# Substitutions in a helical minibinder against a Porphyromonas porin family protein

## The starting design

The starting design was a 73-residue minibinder that laid two helices across the β-strands of its target, a porin family protein from Porphyromonas. All structures and binding effects described here were computed, and none was measured.

Target sequence: MKKIYLVAMLLCTGGSLVAQQKGDVSVGANVAFQTSGSHIGVGAKARYGLTDRIRLDAGLTYFLPKSSVSSLEFALNAHYLFPLRDSKVTLYPLAGLGYYRAISSGGVSAGNFLFDFGGGASYRLSEGLSVGAEAKYLLLRGFNSPQLSVNAMFNL

Starting binder sequence: NPHEGETEEERRLRIARRLRHMAREAIEGAEEIERYVEENPGSALAIIAAAIAFVLRGSAVILTRLAEILENA

Predicted complex (target, then binder):
Amino acid sequence: MKKIYLVAMLLCTGGSLVAQQKGDVSVGANVAFQTSGSHIGVGAKARYGLTDRIRLDAGLTYFLPKSSVSSLEFALNAHYLFPLRDSKVTLYPLAGLGYYRAISSGGVSAGNFLFDFGGGASYRLSEGLSVGAEAKYLLLRGFNSPQLSVNAMFNL
Amino acid sequence: NPHEGETEEERRLRIARRLRHMAREAIEGAEEIERYVEENPGSALAIIAAAIAFVLRGSAVILTRLAEILENA
């Protein structure tokens, strides 16, 4: 009986630690590396805790010009949060939709819808600050690319 | 409402203090991560850690600039 109470308290504590931010908003910055073509991008993110375990992430990333072409990526992702046993680390599979637009001086192409899926890991550095890394696979019309990124997120 | 009766100037200064606090936390986090990188130079995680430290320092610059704007408005 005492061990059952202790396990229940630990599970509630772990669940509470992951879910304590339900309804919270966070904002942050990211750096992304588009592996196909070796493009570096910088961006901003906003996140919203939809439930104790589901988080929405909206991001806008600008990929720096290479060969006179730059691009913008807008993506809306859902995260499912899995807190790890030591509580400062959370793993999260992710999937989402977005829009990608290439920008050039003489040939701005039409934008394309994208689908992405992948995963991330986050580490809570302090009460209001987390950092993370993500790997996702982007499905663009006629073009698929792994993307790696890191972020810093500030709870509001 | 803990902020009821707050003037616009008081609100700006409160937000600016929050932004400066966040910037300090970001710098402290970056310094800790950079020590890990220095102590573990051959680690695959060191590359990821260095990138995270860069984002934290960039974020701190932006947060400080925003705080300055609010303080001088």

From helix 1 of the binder, Met22 and Ala26 rested against target Phe154, and Glu25 formed a hydrogen bond with target Ser126. From helix 2, Ala51, Ile52, Phe54, Val55 and Leu56 covered a largely aliphatic target surface comprising Ala29, Val31, Leu125, Leu129, Val131, Val150, Asn151 and Ala152. Further along that helix, Ser59 and Leu63 also met target Phe154.

Each variant was made from the running best, initially this design, and compared with it.

## Variant 1: I33L

I33L had essentially no effect on predicted binding. Binder Ile33 had only grazed target Leu125, and leucine made no consistent contact. Exchanging these isomers apparently put little at stake, and the substitution was not kept.

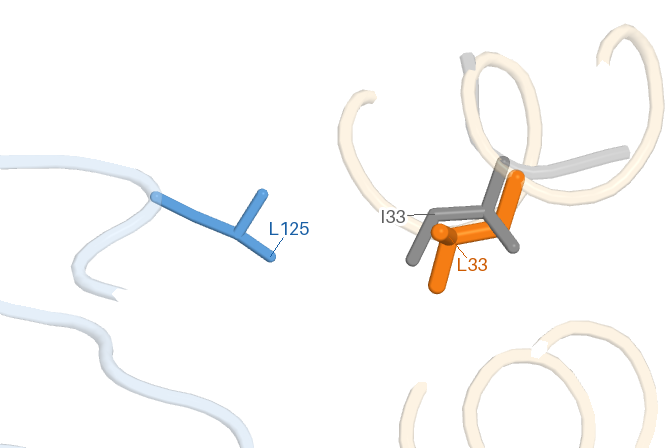
I33L beside target Leu125, with the old side chain in gray, the new one in orange and the target's residues in blue. Here and below, any dashes link polar atoms that lie close in one sampled model; the text goes by what most predictions agree on, which may be fewer bonds.

## Variant 2: F54D and L56M

After F54D and L56M, the binder was predicted to hold the target more loosely than the running best did. Binder Phe54 had covered target Val31, while Leu56 had lain among target Leu125, Leu129, Val131 and Ala152. The variant could not be placed reliably. A carboxylate facing valine would be costly to desolvate, although the more flexible methionine may also have contributed. Both were discarded.

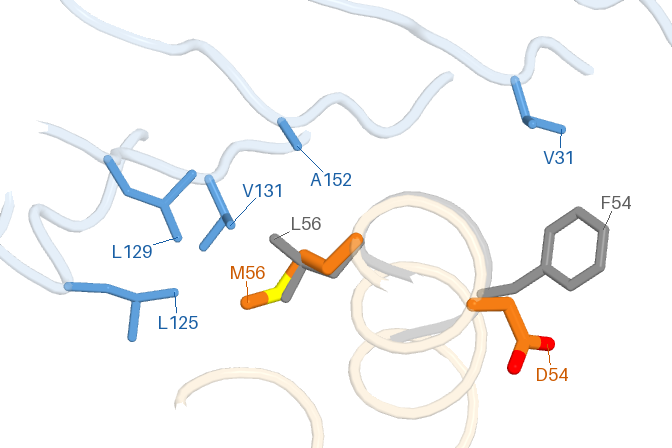
F54D and L56M with target Val31, Leu125, Leu129, Val131 and Ala152.

## Variant 3: E25T and A51L

With E25T and A51L in place, computed binding stayed level. Binder position 25 traded its hydrogen bond to target Ser126 for packing against Leu129, which suits threonine's methyl group. Binder Leu51 only brushed target Val150, where the smaller alanine had sat closely. Gains and losses may have cancelled, and the running best was unchanged.

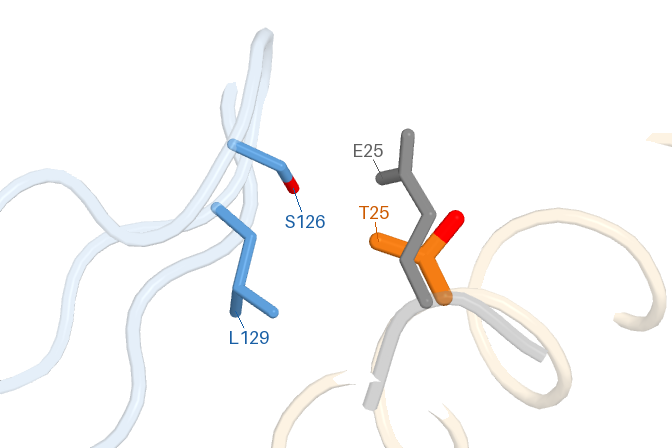
E25T with target Ser126 and Leu129.

## Variant 4: E25D and A26L

E25D and A26L weakened predicted binding and were dropped. Binder Glu25 had reached target Ser126 and Ala26 had adjoined target Phe154, but the new contacts were uncertain because no dependable arrangement emerged. Aspartate may have been too short for the hydrogen bond, or leucine too bulky beside the ring.

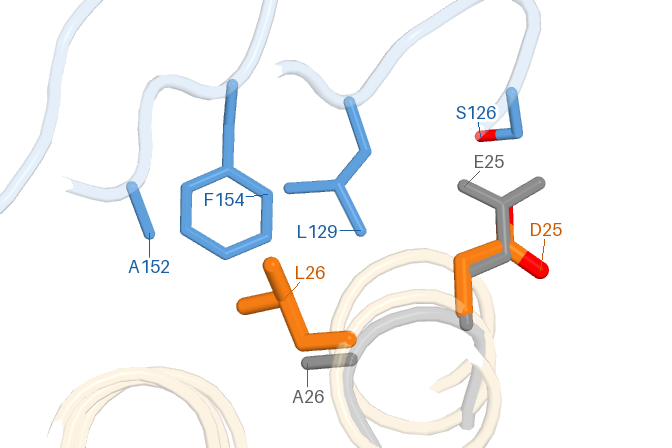
E25D and A26L laid onto the earlier design's pose, with target Ser126, Leu129, Ala152 and Phe154.

## Variant 5: I52Y

After I52Y, the modelled hold on the target was looser than that of the running best. Binder Ile52 had fitted against target Val131 and Val150, whereas tyrosine left the binder's position in doubt. Its long ring and polar hydroxyl probably suited these valines less well than a compact aliphatic group. Isoleucine was retained.

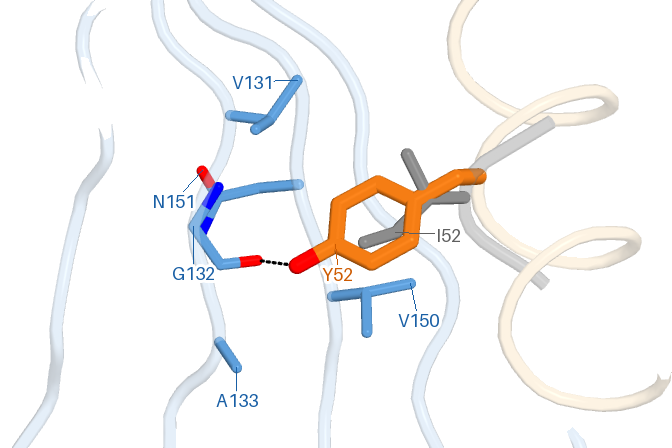
I52Y with target Val131, Gly132, Ala133, Val150 and Asn151.

## Variant 6: E32R

With E32R in place, predicted binding rose. Binder Glu32, on helix 1, had no stable partner on the target, but arginine formed a hydrogen bond to the backbone of target Leu125. Unlike glutamate, its long side chain can donate to a backbone carbonyl, which plausibly explained the gain. This variant became the running best.

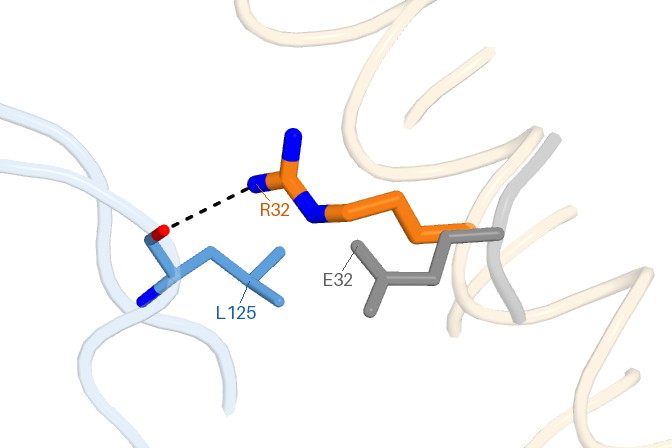
E32R with target Leu125.

## Variant 7: M22F and I33F

M22F and I33F improved computed binding, and both were carried forward. Binder Phe22 kept methionine's contact with target Phe154 and added Gly128, while binder Phe33 extended from target Leu125 to Val131. The hydrogen bond from binder Arg32 to the target backbone was lost. Broader nonpolar coverage by the rings seemed to outweigh that loss, though their contributions were not separated.

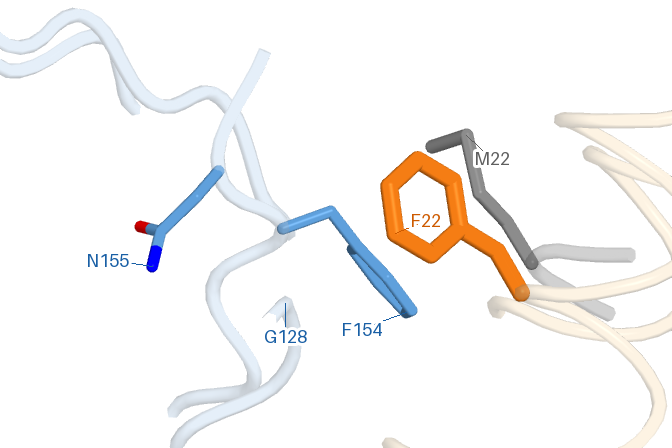
M22F with target Gly128, Phe154 and Asn155.

## Variant 8: I48K and L63F

After I48K and L63F, the binder was expected to hold on far more loosely than the running best. Binder Ile48 had skimmed target Val150 and Leu63 had leaned on target Phe154; the variant had no trustworthy placement. A charge near the valine, a rigid ring beside the phenylalanine, or both could have disturbed helix 2's fit. Neither was kept.

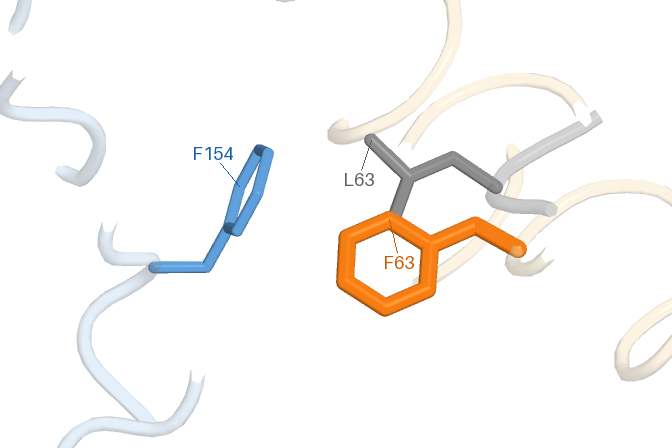
L63F with target Phe154.

## Variant 9: E4P

With E4P in place, modelled binding stayed level. Binder position 4 lay in a loop, where neither residue engaged the target steadily, so proline's backbone restriction probably mattered little to the interface. It was not adopted.

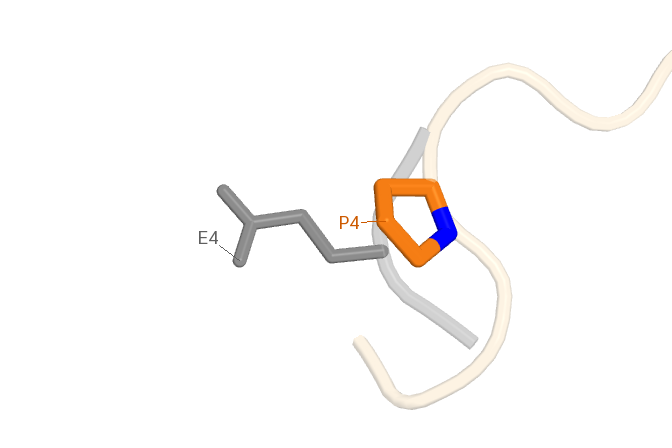
E4P, with no target residue near enough to be drawn.

## Variant 10: F22I and E25N

F22I and E25N greatly weakened predicted binding. Binder Ile22 still met target Phe154 but no longer reached Gly128. Binder Asn25 lost the hydrogen bond to target Ser126 and made only glancing contact with it and Leu129. Binder Ala26 also came away from target Phe154, suggesting that the shorter side chains together loosened this stretch of helix 1. The pair was discarded.

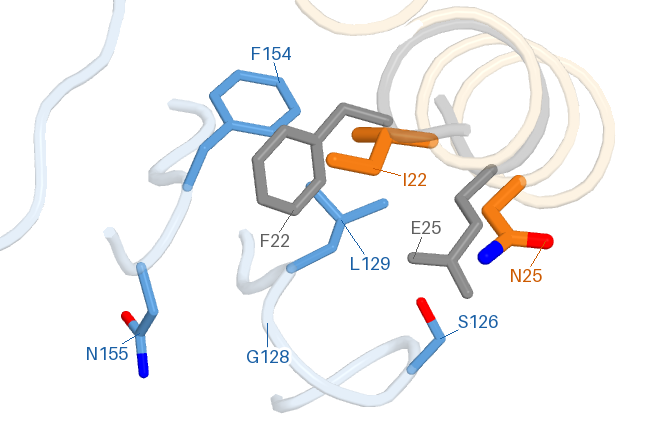
F22I and E25N with target Ser126, Gly128, Leu129, Phe154 and Asn155.

## Variant 11: H3Y and I47Y

After H3Y and I47Y, the binder was predicted to hold on about as tightly as the running best. Neither loop position 3 nor helix 2 position 47 had a lasting target contact before or after. Binder Arg32 gained a hydrogen bond to target Tyr123 without evident benefit, and the running best stood.

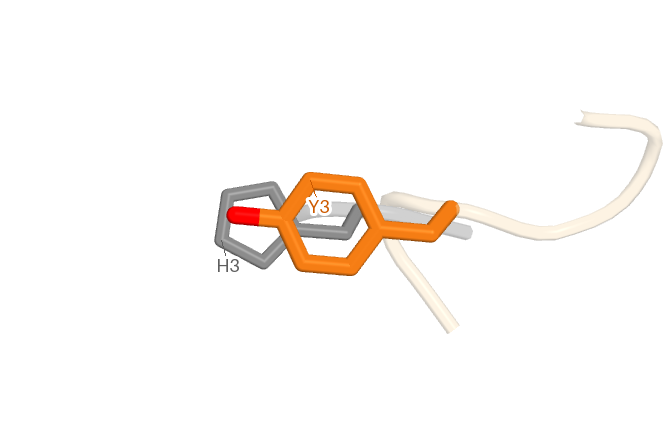
H3Y, with no target residue near enough to be drawn.

## Variant 12: V55T and L56V

With V55T and L56V in place, computed binding fell. Binder Thr55 kept valine's contacts with target Ala29, Val31 and Asn151 but exchanged Ala152 for Asn30. Binder Val56 reached only target Ala152, giving up Leu125, Leu129 and Val131. A hydroxyl in nonpolar surroundings and a shortened neighbour were both plausible costs, and neither substitution was retained.

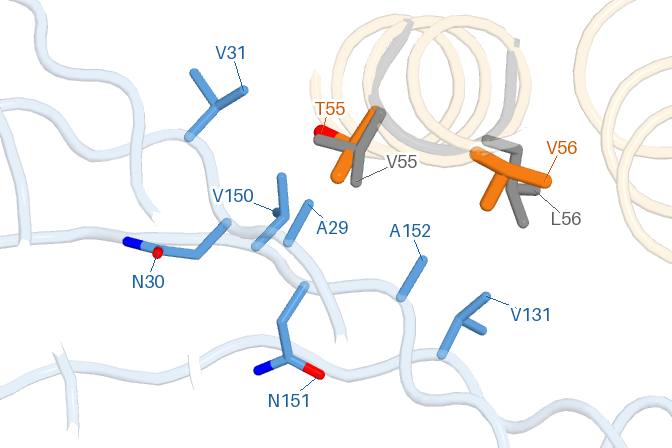
V55T and L56V with target Ala29, Asn30, Val31, Val131, Val150, Asn151 and Ala152.

## Variant 13: R18K and I69Q

R18K and I69Q greatly improved predicted binding, giving a new running best. On helix 1, binder Arg18 had lightly touched target Asn155, and lysine touched Leu156 just as lightly. Binder position 69, on helix 2, had no persistent target contact in either form. The contacts did not explain the gain, and it could not be assigned to either substitution.

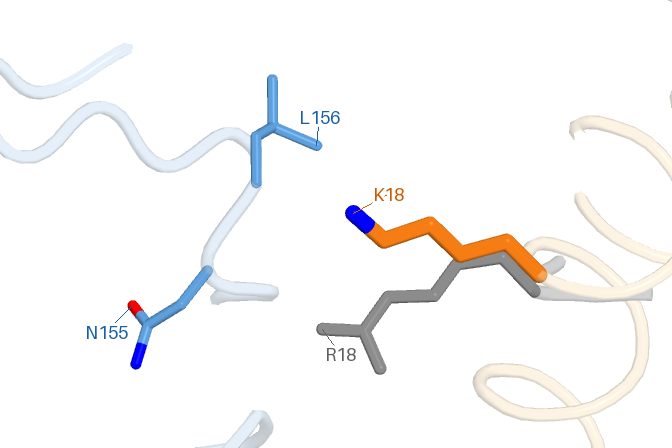
R18K with target Asn155 and Leu156.

## Variant 14: L63F

After L63F alone, the modelled binder held the target more loosely than the running best did. Binder Phe63 met target Phe154 as leucine had, but binder Phe22 lost its contact with target Gly128. Another ring may have crowded the group around Phe154 and shifted helix 1. Leucine was retained.

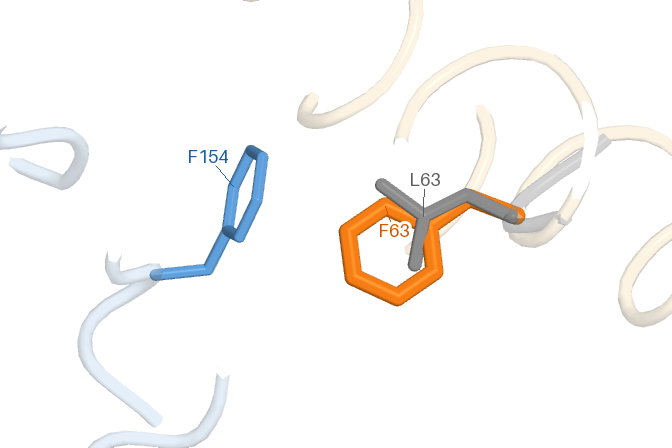
L63F with target Phe154, the old binder laid onto the new pose.

## Variant 15: A26S and I52L

With A26S and I52L in place, predicted binding fell sharply. Binder Ala26 had sat snugly on target Phe154, whereas serine only grazed it and Leu129. Binder Leu52 preserved the contacts with target Val131 and Val150. Nearby, binder Val55 shifted from target Ala152 to Val150, and binder Leu56 picked up target Leu125. Serine's polarity or repacking around leucine's different branching could have been responsible. Both were dropped.

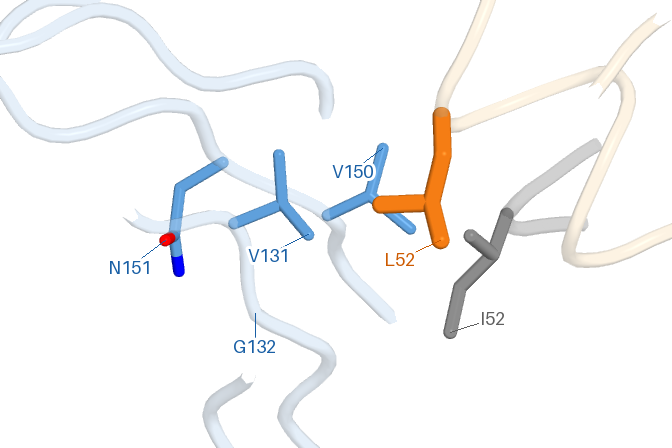
I52L with target Val131, Gly132, Val150 and Asn151.

## Variant 16: F22N and A26K

F22N and A26K severely weakened computed binding and were not kept. Binder Phe22 and Ala26 had both bordered target Phe154, with Phe22 also covering Gly128, and the variant could not be positioned with confidence. An amide and a long, charged side chain were probably poor partners for this nonpolar patch.

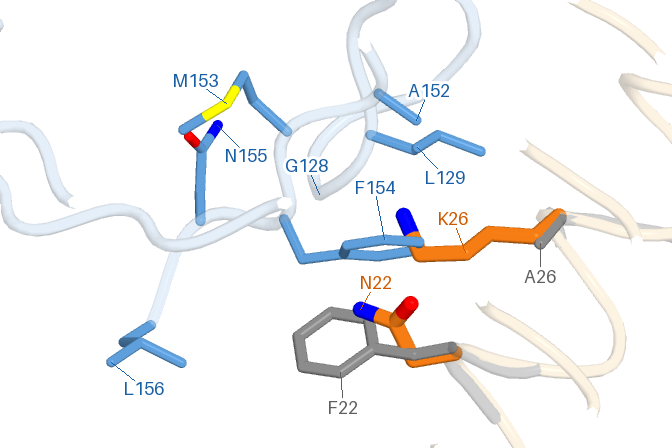
F22N and A26K laid onto the earlier design's pose, with target residues including Gly128, Leu129, Ala152 and Phe154.

## Variant 17: F22M and F54L

After F22M and F54L, the binder was predicted to hold on much more loosely than the running best. Binder Met22 kept target Phe154 but lost Gly128, and binder Leu54 did not maintain phenylalanine's contact with target Val31. Both replacements were hydrophobic, which suggested that ring size and reach mattered at one or both positions. The pair was discarded.

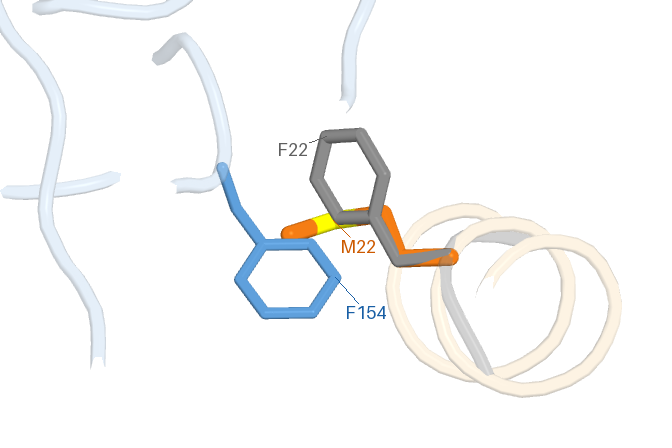
F22M with target Phe154, the old binder laid onto the new pose.

## The final design

Variant 13 was the best design overall. It carried R18K, M22F, E32R, I33F and I69Q, had a confidently modelled interface, and was predicted to bind far better than the starting design.

Final binder sequence: NPHEGETEEERRLRIARKLRHFAREAIEGAERFERYVEENPGSALAIIAAAIAFVLRGSAVILTRLAEQLENA

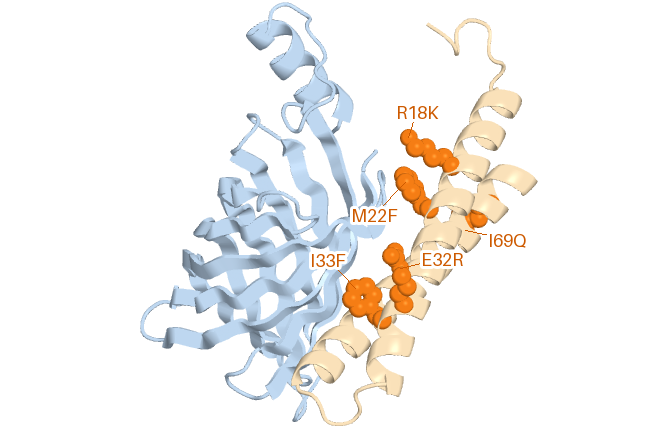
The whole final complex, with the target in pale blue, the binder in pale orange and side chains that differ from the start as orange spheres.

## What the target wants from a binder

The predictions favored closely fitted nonpolar side chains over the target's strands. Around target Phe154, this meant an aromatic binder Phe22 that also reached target Gly128, a small Ala26 and an aliphatic Leu63, alongside Ser59, which was never varied. On the aliphatic surface, the favored binder set Ile52 against target Val131 and Val150, Phe54 against Val31, Val55 against Ala29, Val31 and Ala152, Leu56 against Leu129, Val131 and Ala152, and Phe33 against Leu125 and Val131.

Polar contacts appeared more negotiable. Binder Glu25 bonded to target Ser126, but threonine was tolerated there together with A51L. Binder Arg32 helped when introduced, although its hydrogen bond did not persist. Binder Lys18 and Gln69 were strongly favored as a pair, for no clear structural reason.

The most direct warnings were against enlarging binder Ile52 to tyrosine or Leu63 to phenylalanine. On evidence from paired substitutions only, the predictions also favored keeping polar or charged groups out of binder positions 22, 26, 48, 54 and 55, and avoiding smaller side chains in place of Phe22, Phe54 and Leu56.